# Mutations at the interface of a minibinder and a DUF4142 protein

The target is a DUF4142 domain-containing protein from *Bosea*.

Target sequence: MNQIFHPTRRALLHGLAVAVLTASAAHAQAPIPAKDFVQQTAVAQMFGIESATLALHKSHSPAIKDFAHALASEQGAVTSGLRRIVATRSDIALPDRPDGRHLDLLRDLTDKQGTAFDKAYVEAQRATHRNAARLMERYASEGDDAELKSFAAQSLPVFRELERKSQELAVTP

Starting minibinder sequence: MTELEKRIRKLFPYANDDLAKFVYKFAKILIKDHGDEKLEEYLKIYFGFMMEIIDERAKKEKK

The predicted pose of the binder on its target:
Amino acid sequence: MNQIFHPTRRALLHGLAVAVLTASAAHAQAPIPAKDFVQQTAVAQMFGIESATLALHKSHSPAIKDFAHALASEQGAVTSGLRRIVATRSDIALPDRPDGRHLDLLRDLTDKQGTAFDKAYVEAQRATHRNAARLMERYASEGDDAELKSFAAQSLPVFRELERKSQELAVTP
Amino acid sequence: MTELEKRIRKLFPYANDDLAKFVYKFAKILIKDHGDEKLEEYLKIYFGFMMEIIDERAKKEKK
Repeated sequence: MNQIFHPTRRALLHGLAVAVLTASAAHAQAPIPAKDFVQQTAVAQMFGIESATLALHKSHSPAIKDFAHALASEQGAVTSGLRRIVATRSDIALPDRPDGRHLDLLRDLTDKQGTAFDKAYVEAQRATHRNAARLMERYASEGDDAELKSFAAQSLPVFRELERKSQELAVTP
Repeated sequence: MTELEKRIRKLFPYANDDLAKFVYKFAKILIKDHGDEKLEEYLKIYFGFMMEIIDERAKKEKK
């Protein structure tokens, strides 16, 4: 009885370790083109600004309103810097609206009220700023456009601070 | 009221005071870096979607 389980468990562990290593290697080799970096950054900023607009209109939470107001200075500076860089580039264009996914998120937030809105807003801010910080960090390290790498490096602490502030927001019912 | 605040209130007449302050802070950064010429174009890009929804709901409440 006891001897049958030991060989089977040992084989399963070796198989699992091989699968994990293979998956990790595949994800590590995907570079971000400069155009995709600009697009992803711009739509994340538009979402941050538009959702903060909605929060200032709908939320009664002083903490959420304070977080939304903190966005103005920080997102304004990052947004303005990105526009300045792209203004001299014929190979890159800024979007003038959020993408379909971010528009759907904004519509979903619009349909929520009270604490359901506050919870969804905080969760969206945590996800958005975490993803933006990772994007800035990756492009600063692995990007091949010198001016955009410098922009990513300069913007990284802004998005890390917004991520940190979003983690501190209360979402408890 | 400053001339910038008046322009923001005209562009977004249904914005509450908190939202108008948010737009004002963002607008000052855009003016500093890009000048005044494209300000309203940029404000529509970043605030237009939500402000349209806010305006539509405010109009429905008046009916």

All structures and binding outcomes described here come from computation, not experiment.

## The nonpolar surface around target Ile49

Trial 1 combines Phe47→Lys and Met50→Gln in binder helix 3. Phe47 rests on target Ile49, while Met50 lies against target Glu50, Thr53 and Leu54 and hydrogen-bonds to Glu50 through its backbone. Against the running best, here the starting design, the variant loses heavily on predicted affinity. It cannot be placed reliably on the target. Putting polar groups on a nonpolar face is a plausible cause, although the two effects cannot be separated.

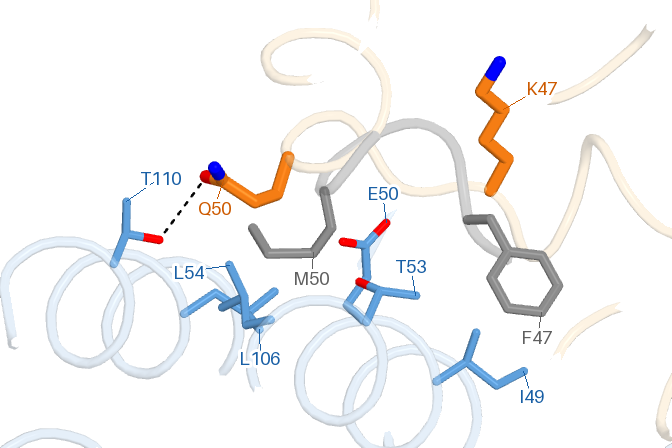
Phe47→Lys and Met50→Gln near target Ile49, Glu50, Thr53 and Leu54, with old side chains in gray, new ones in orange and target residues in blue. Dashes in these pictures mark polar contacts in a single prediction; the text counts only contacts that most of the models share.

Trial 2 makes the single mutation Phe47→Tyr, at the ring that touches target Ile49. Predicted binding is far worse than for the running best. Again, no dependable binding mode emerges. Tyrosine adds only a hydroxyl, so the site probably lacks either room or a hydrogen-bonding partner for that group.

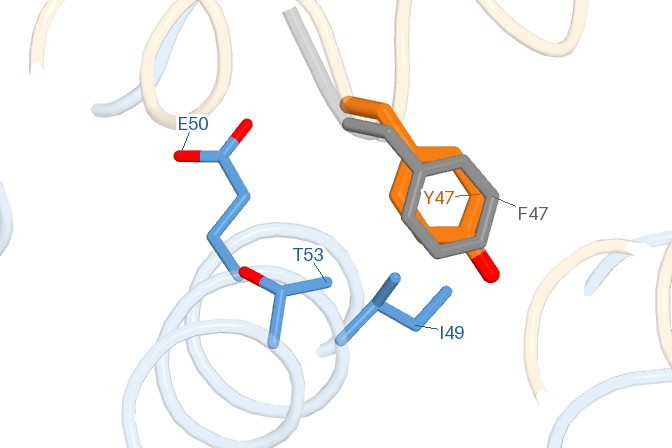
Phe47→Tyr beside target Ile49, Glu50 and Thr53.

Trial 3 introduces Phe22→Arg in binder helix 2, where the ring sits among target Ile49, Ala52, Leu56, Ala68, His69, Leu71 and Ala72. Once arginine is introduced, the design is expected to bind much more weakly. Its position on the target becomes uncertain, presumably because this largely hydrophobic pocket cannot compensate a buried charge for the loss of water.

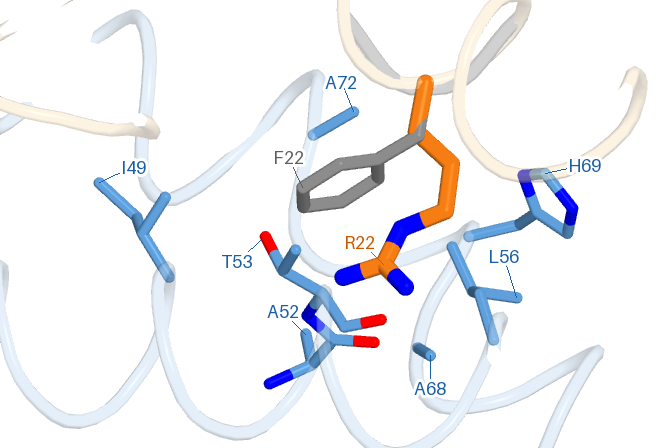
Phe22→Arg, with the variant overlaid on the earlier design's pose, among target Ile49, Ala52, Leu56, His69 and Ala72.

Trial 4 tests Phe26→Arg, one turn along helix 2, where the ring covers target Ile49, Gly76 and Thr79. In this variant, the modelled interaction is weakened. Arginine touches and hydrogen-bonds to Thr79 but gives up Ile49 and Gly76, and binder Phe22, Lys25 and His34 also lose contacts. The polar bond seems a poor exchange for a flat ring over the shallow surface at a glycine. The starting design remains the running best.

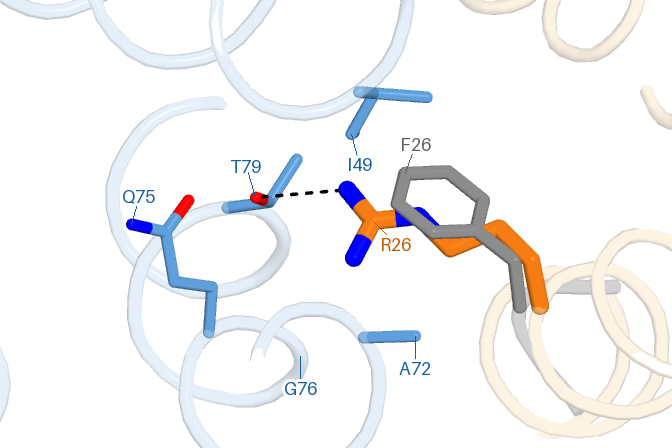
Phe26→Arg with target Ile49, Gln75, Gly76 and Thr79.

## The surfaces near target Arg83 and Glu50

Trial 5 pairs His34→Leu in helix 2 with Ile53→Val in helix 3. His34 hydrogen-bonds to the side chain and backbone of target Ser80 and lies against Ser80, Arg83 and Arg84, whereas Ile53 only grazes target Thr110. In predicted binding, the pair makes the design superior to the running best, and both mutations are carried forward. Leu34 keeps the same neighbours without the hydrogen bonds, and Val53 remains marginal. Leucine may suit the aliphatic stems of the arginines, though neither mutation is tested alone.

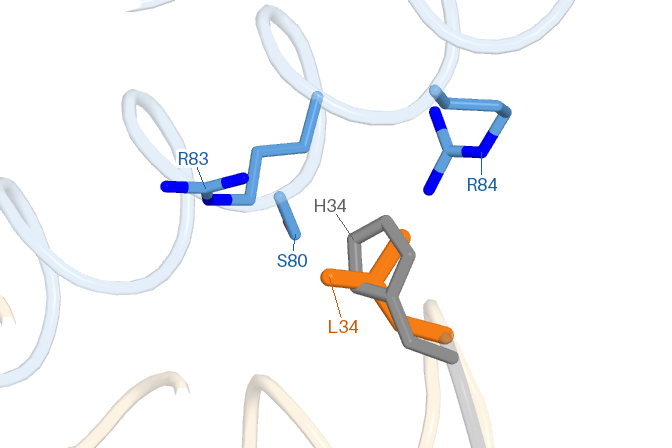
His34→Leu against target Ser80, Arg83 and Arg84.

Trial 6 makes Phe49→Pro in helix 3. Phe49 contacts target Leu103 and Leu106, and its backbone hydrogen-bonds to target Glu50. The variant beats the running best on computed affinity and replaces it. Proline only brushes Glu50, binder Ile45 draws back from target Asp96, and binder Met50 loses its backbone bond to Glu50. These contacts do not explain the gain; an effect of proline on local backbone shape is one possibility.

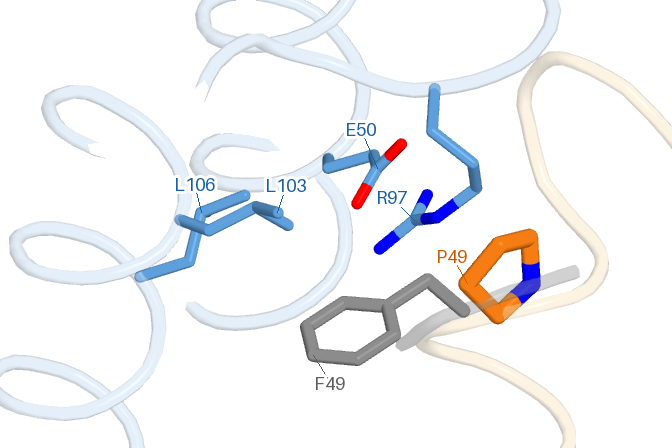
Phe49→Pro with target Glu50, Arg97, Leu103 and Leu106.

Trial 7 combines Lys21→Ile in helix 2 with Tyr46→Phe in helix 3. Lys21 touches target His69, while Tyr46 lies against target Met46, Ile49 and Thr79 and hydrogen-bonds to Arg83. Predicted binding is equivalent to that of the running best, which is retained. Ile21 still meets His69, and Phe46 contacts Ile49, Thr79 and Arg83 without a hydrogen bond. The hydroxyl therefore appears dispensable, at least in this pairing.

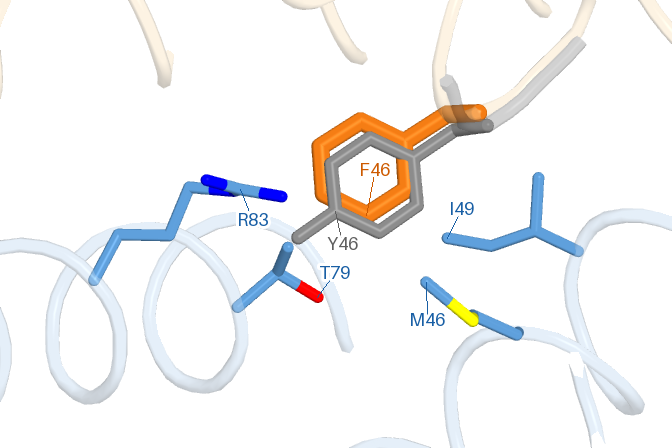
Tyr46→Phe among target Met46, Ile49, Thr79 and Arg83.

Trial 8 tests Ile45→Gln, at a helix 3 position in only glancing contact with target Met46, Glu50, Arg83 and Asp96. With glutamine in place, the design is predicted to bind neither more tightly nor more weakly, and the mutation is not kept. Gln45 gains a hydrogen bond to Arg83, which may be worth little more than the bonds to water it replaces.

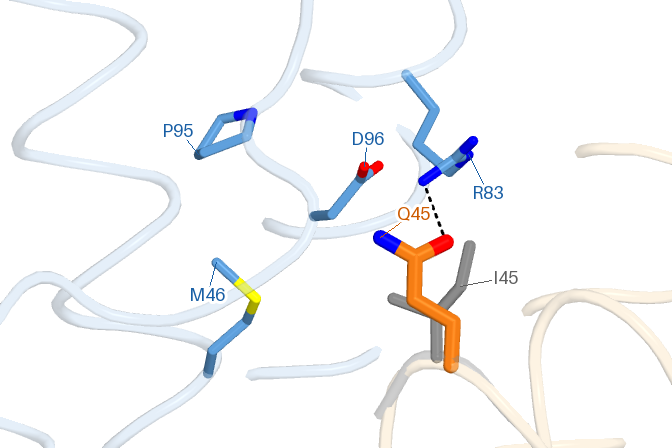
Ile45→Gln near target Met46, Arg83, Pro95 and Asp96.

## Polar contacts along the binder helices

Trial 9 makes Asp18→Ala and Ile29→Ser in helix 2. Asp18 forms a salt bridge with target Lys65 and a hydrogen bond with His69, and Ile29 rests on target Gly76. The modelled strength of the interaction is preserved, and the running best stands. Ala18 only skims target Leu56 and His69, while Ser29 keeps Gly76 and hydrogen-bonds to the backbone of target Ser73. Binder Arg57 also no longer sits close to the like charge of target Lys58. Either the salt bridge contributes little or the other changes offset its loss.

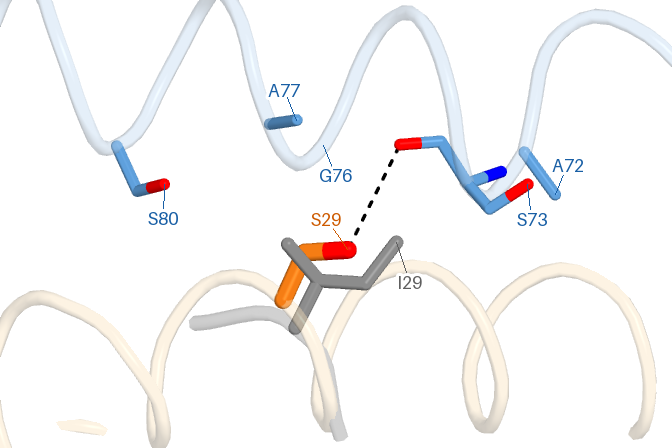
Ile29→Ser beside target Ser73, Gly76 and Ala77.

Trial 10 combines Phe47→Met and Pro49→Arg in helix 3, where Phe47 leans on target Ile49 and Pro49 lightly touches target Glu50. The pair is predicted to leave the binder on par with the running best and is not adopted. Met47 makes only faint contact with target Ile49 and Thr53. Arg49 forms a salt bridge with Glu50, hydrogen-bonds to the backbone of target Asp96, and lies against target Arg97 and Pro98. Repulsion from Arg97 and looser packing at binder position 47 may cancel these gains.

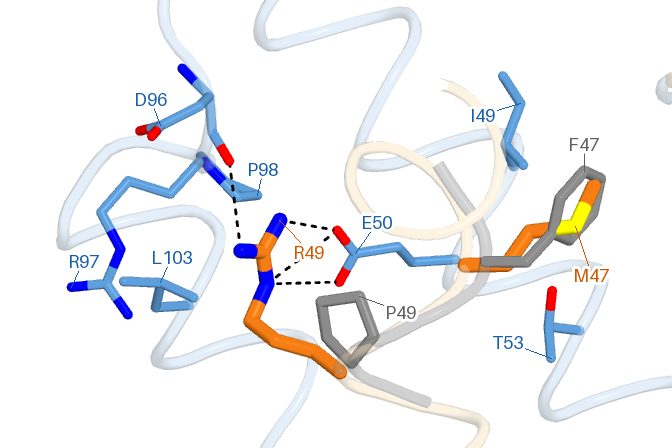
Pro49→Arg and Phe47→Met with target Ile49, Glu50, Asp96, Arg97 and Pro98.

Trial 11 pairs Asp33→Glu in helix 2 with Tyr42→Met in helix 3. Asp33 touches and hydrogen-bonds to target Ser80, and Tyr42 lies along target Arg83. The variant ties with the running best on predicted affinity and is set aside. Glu33 trades the hydrogen bond for a salt bridge to target Arg84, Met42 still meets Arg83, and binder Leu30 loses contact with Ser80. This looks like an exchange of interactions of similar value.

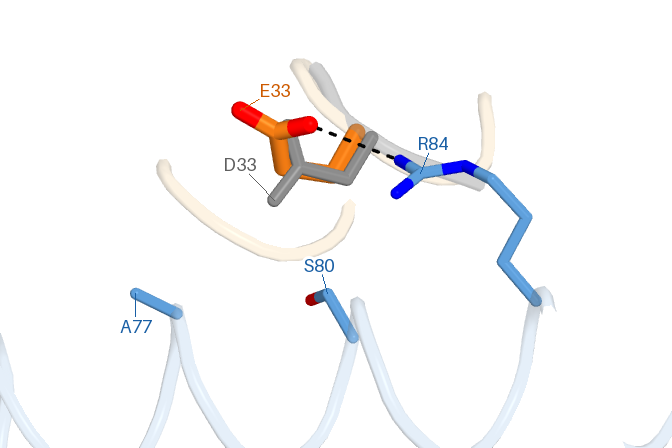
Asp33→Glu near target Ala77, Ser80 and Arg84.

Trial 12 introduces Leu34→Asp at the helix 2 position that lies against target Ser80, Arg83 and Arg84. Computed binding is worse than for the running best, so leucine stays. Asp34 hydrogen-bonds to Ser80 but loses the packing and forms no salt bridge with either arginine. Binder Asp18 and Asp33 also lose hydrogen bonds, and Leu30 leaves Ser80. Taken with the earlier histidine, this suggests that the site rewards nonpolar contact over polar bonding, despite the positive charges nearby.

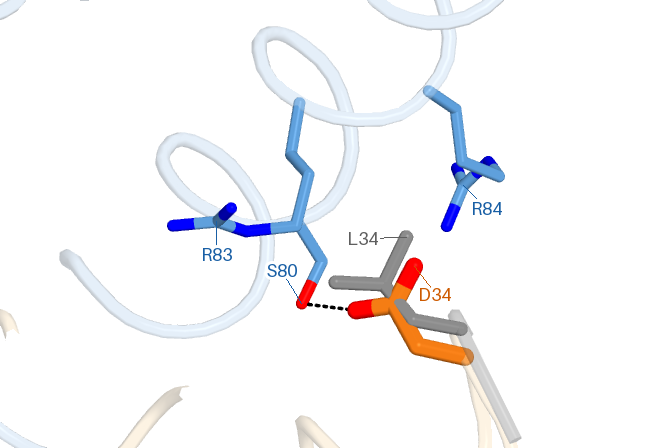
Leu34→Asp against target Ser80, Arg83 and Arg84.

## The target face from Thr53 to Ser73

Trial 13 makes Ile45→Val and Met50→Phe in helix 3. Ile45 skirts target Met46, Glu50, Arg83 and Asp96, while Met50 sits against target Glu50, Thr53 and Leu54. With both mutations, the design becomes a much weaker binder in the prediction and is discarded. Val45 now contacts Asp96 and Phe50 keeps methionine's partners, but binder Leu19 and Met51 lose target Leu56 and Thr53, respectively. A rigid ring may wedge the surfaces apart where flexible methionine fits, although valine could also contribute.

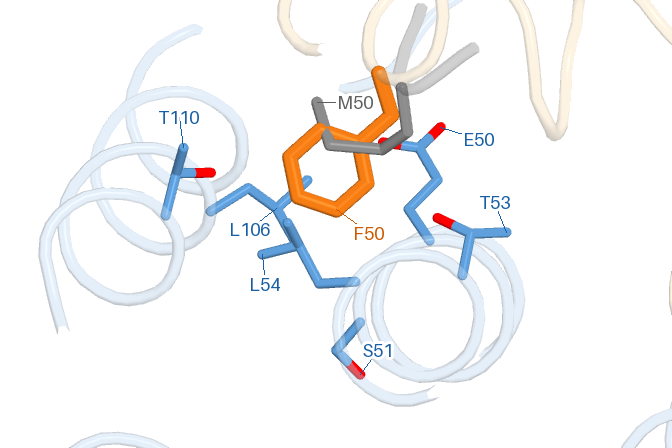
Met50→Phe with target Glu50, Thr53, Leu54 and Leu106.

Trial 14 combines Phe22→Ile in helix 2 with Val53→Pro in helix 3. Phe22 fills the pocket of target Ala52, Leu56, Ala68, His69, Leu71 and Ala72, and Val53 scarcely reaches target Thr110. The modelled interaction is greatly weakened, and neither mutation is kept. Ile22 retains only Leu56, His69 and Ala72, and Pro53 has no persistent partner. Helix 3 appears to shift, as binder Ile54 meets target Leu106 and Arg107, and binder Arg57 pairs with target Glu50. An underfilled pocket, a helix distorted by proline, or both could be responsible.

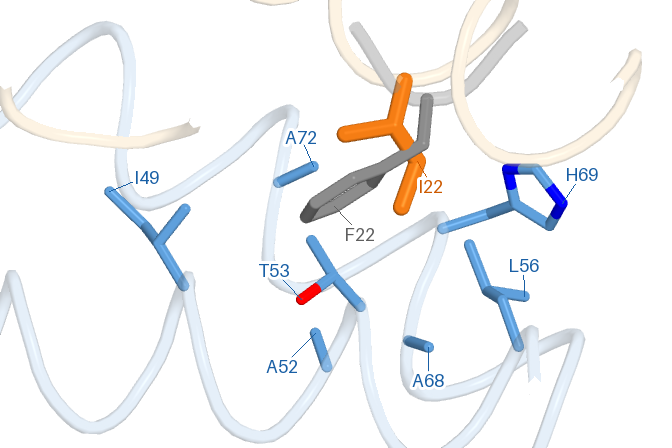
Phe22→Ile among target Ala52, Leu56, Ala68, His69 and Ala72.

Trial 15 tests Lys25→Ile in helix 2, where lysine rests on target Ala72. The mutation is expected to leave binding level with the running best and is not carried forward. Isoleucine keeps Ala72 and adds target Ser73. The aliphatic part of lysine probably already supplies what this contact needs.

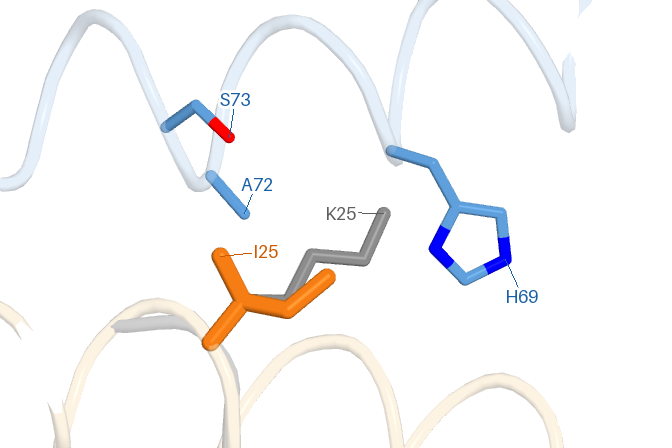
Lys25→Ile beside target His69, Ala72 and Ser73.

## The flanks at target His57 and Arg83

Trial 16 pairs Asn16→Trp, in the loop before helix 2, with Tyr42→Val in helix 3. Asn16 hydrogen-bonds to the backbone of target Leu56, and Tyr42 contacts target Arg83. The variant falls far behind the running best on predicted affinity and is dropped. Trp16 finds no stable contact, Val42 still touches Arg83, and binder Met51 loses target Thr53. Loss of the loop's anchor is a plausible cause, but valine is also a poor helix former, and the effects are not separated.

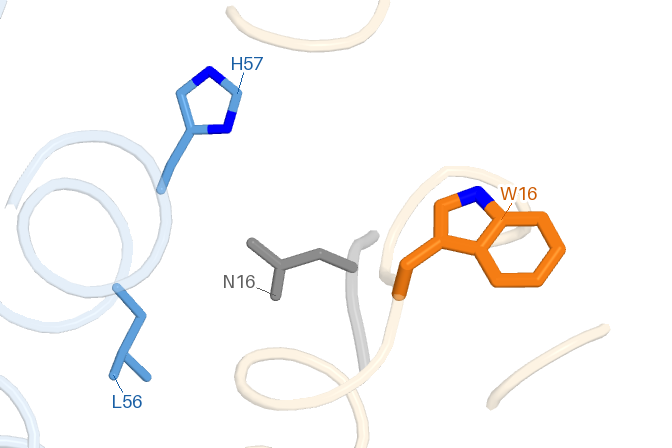
Asn16→Trp near target Leu56 and His57.

Trial 17 makes Arg57→Glu in helix 3, where the binder's arginine lies close to target Lys58. Predicted binding is better than for the running best, and the mutation is carried forward. Glu57 hydrogen-bonds to target His57, and the pairing of like charges disappears. No salt bridge to Lys58 is seen, so the gain probably reflects relieved repulsion, the new hydrogen bond, or both.

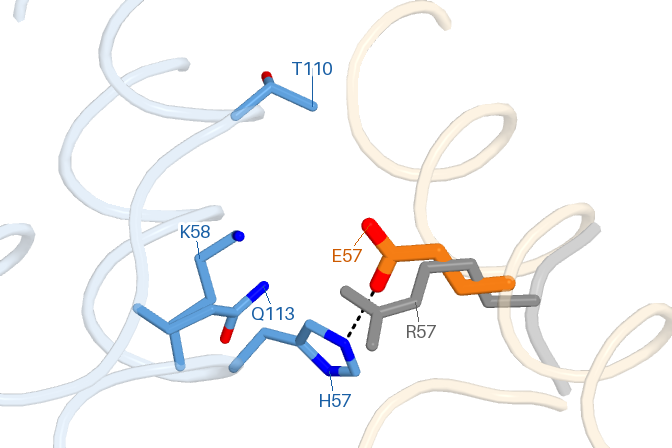
Arg57→Glu with target His57, Lys58, Thr110 and Gln113.

Trial 18 combines Ile45→Gln and Tyr46→Ser in helix 3. Ile45 grazes target Met46, Glu50 and Arg83, while Tyr46 covers target Met46, Ile49 and Thr79 and hydrogen-bonds to Arg83. Once both are introduced, the design is predicted to bind more weakly, and the running best stands. Gln45 again bonds to Arg83, but Ser46 reaches only Ile49. Because Ile45→Gln alone is neutral on the earlier background of trial 8, loss of the aromatic ring is the likelier cause.

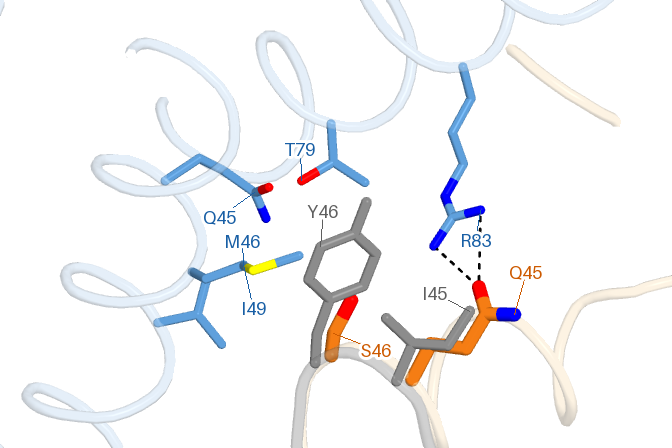
Tyr46→Ser and Ile45→Gln among target Met46, Ile49, Thr79 and Arg83.

## The interface as a whole

The overall best design is that of trial 17, which carries His34→Leu, Phe49→Pro, Ile53→Val and Arg57→Glu. It is predicted to bind far better than the starting design, and its interface is modelled with confidence.

Final sequence: MTELEKRIRKLFPYANDDLAKFVYKFAKILIKDLGDEKLEEYLKIYFGPMMEVIDEEAKKEKK

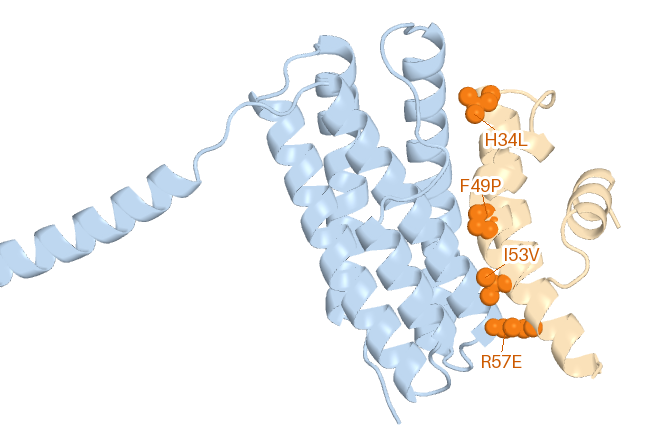
The final complex, with the target in pale blue, the binder in pale orange and side chains that differ from the start as orange spheres.

The predictions favor a hydrophobic core formed by binder helices 2 and 3 around target Ile49. They prefer phenylalanine at binder positions 22 and 26, an aromatic ring at 46, and a nonpolar side chain at 47, where even an added hydroxyl is costly. Methionine is the best-supported choice at binder position 50, as is asparagine at 16 for its bond to the target backbone, although replacements at both are tested only in pairs.

Around this core, the predictions favor binder Leu34 against the target's arginine stems (introduced together with Val53), Pro49 for reasons the contacts leave open, and Glu57 near target His57 and Lys58. Binder positions 25 and 45 tolerate substitution, as do 18, 21, 29, 33 and 42 in certain pairings, but new polar bonds among these positions bring no net predicted gain. The changes to avoid are charged or polar groups in the core, smaller side chains in place of the rings at 22 and 46, aspartate at 34, and a positive charge next to target Lys58.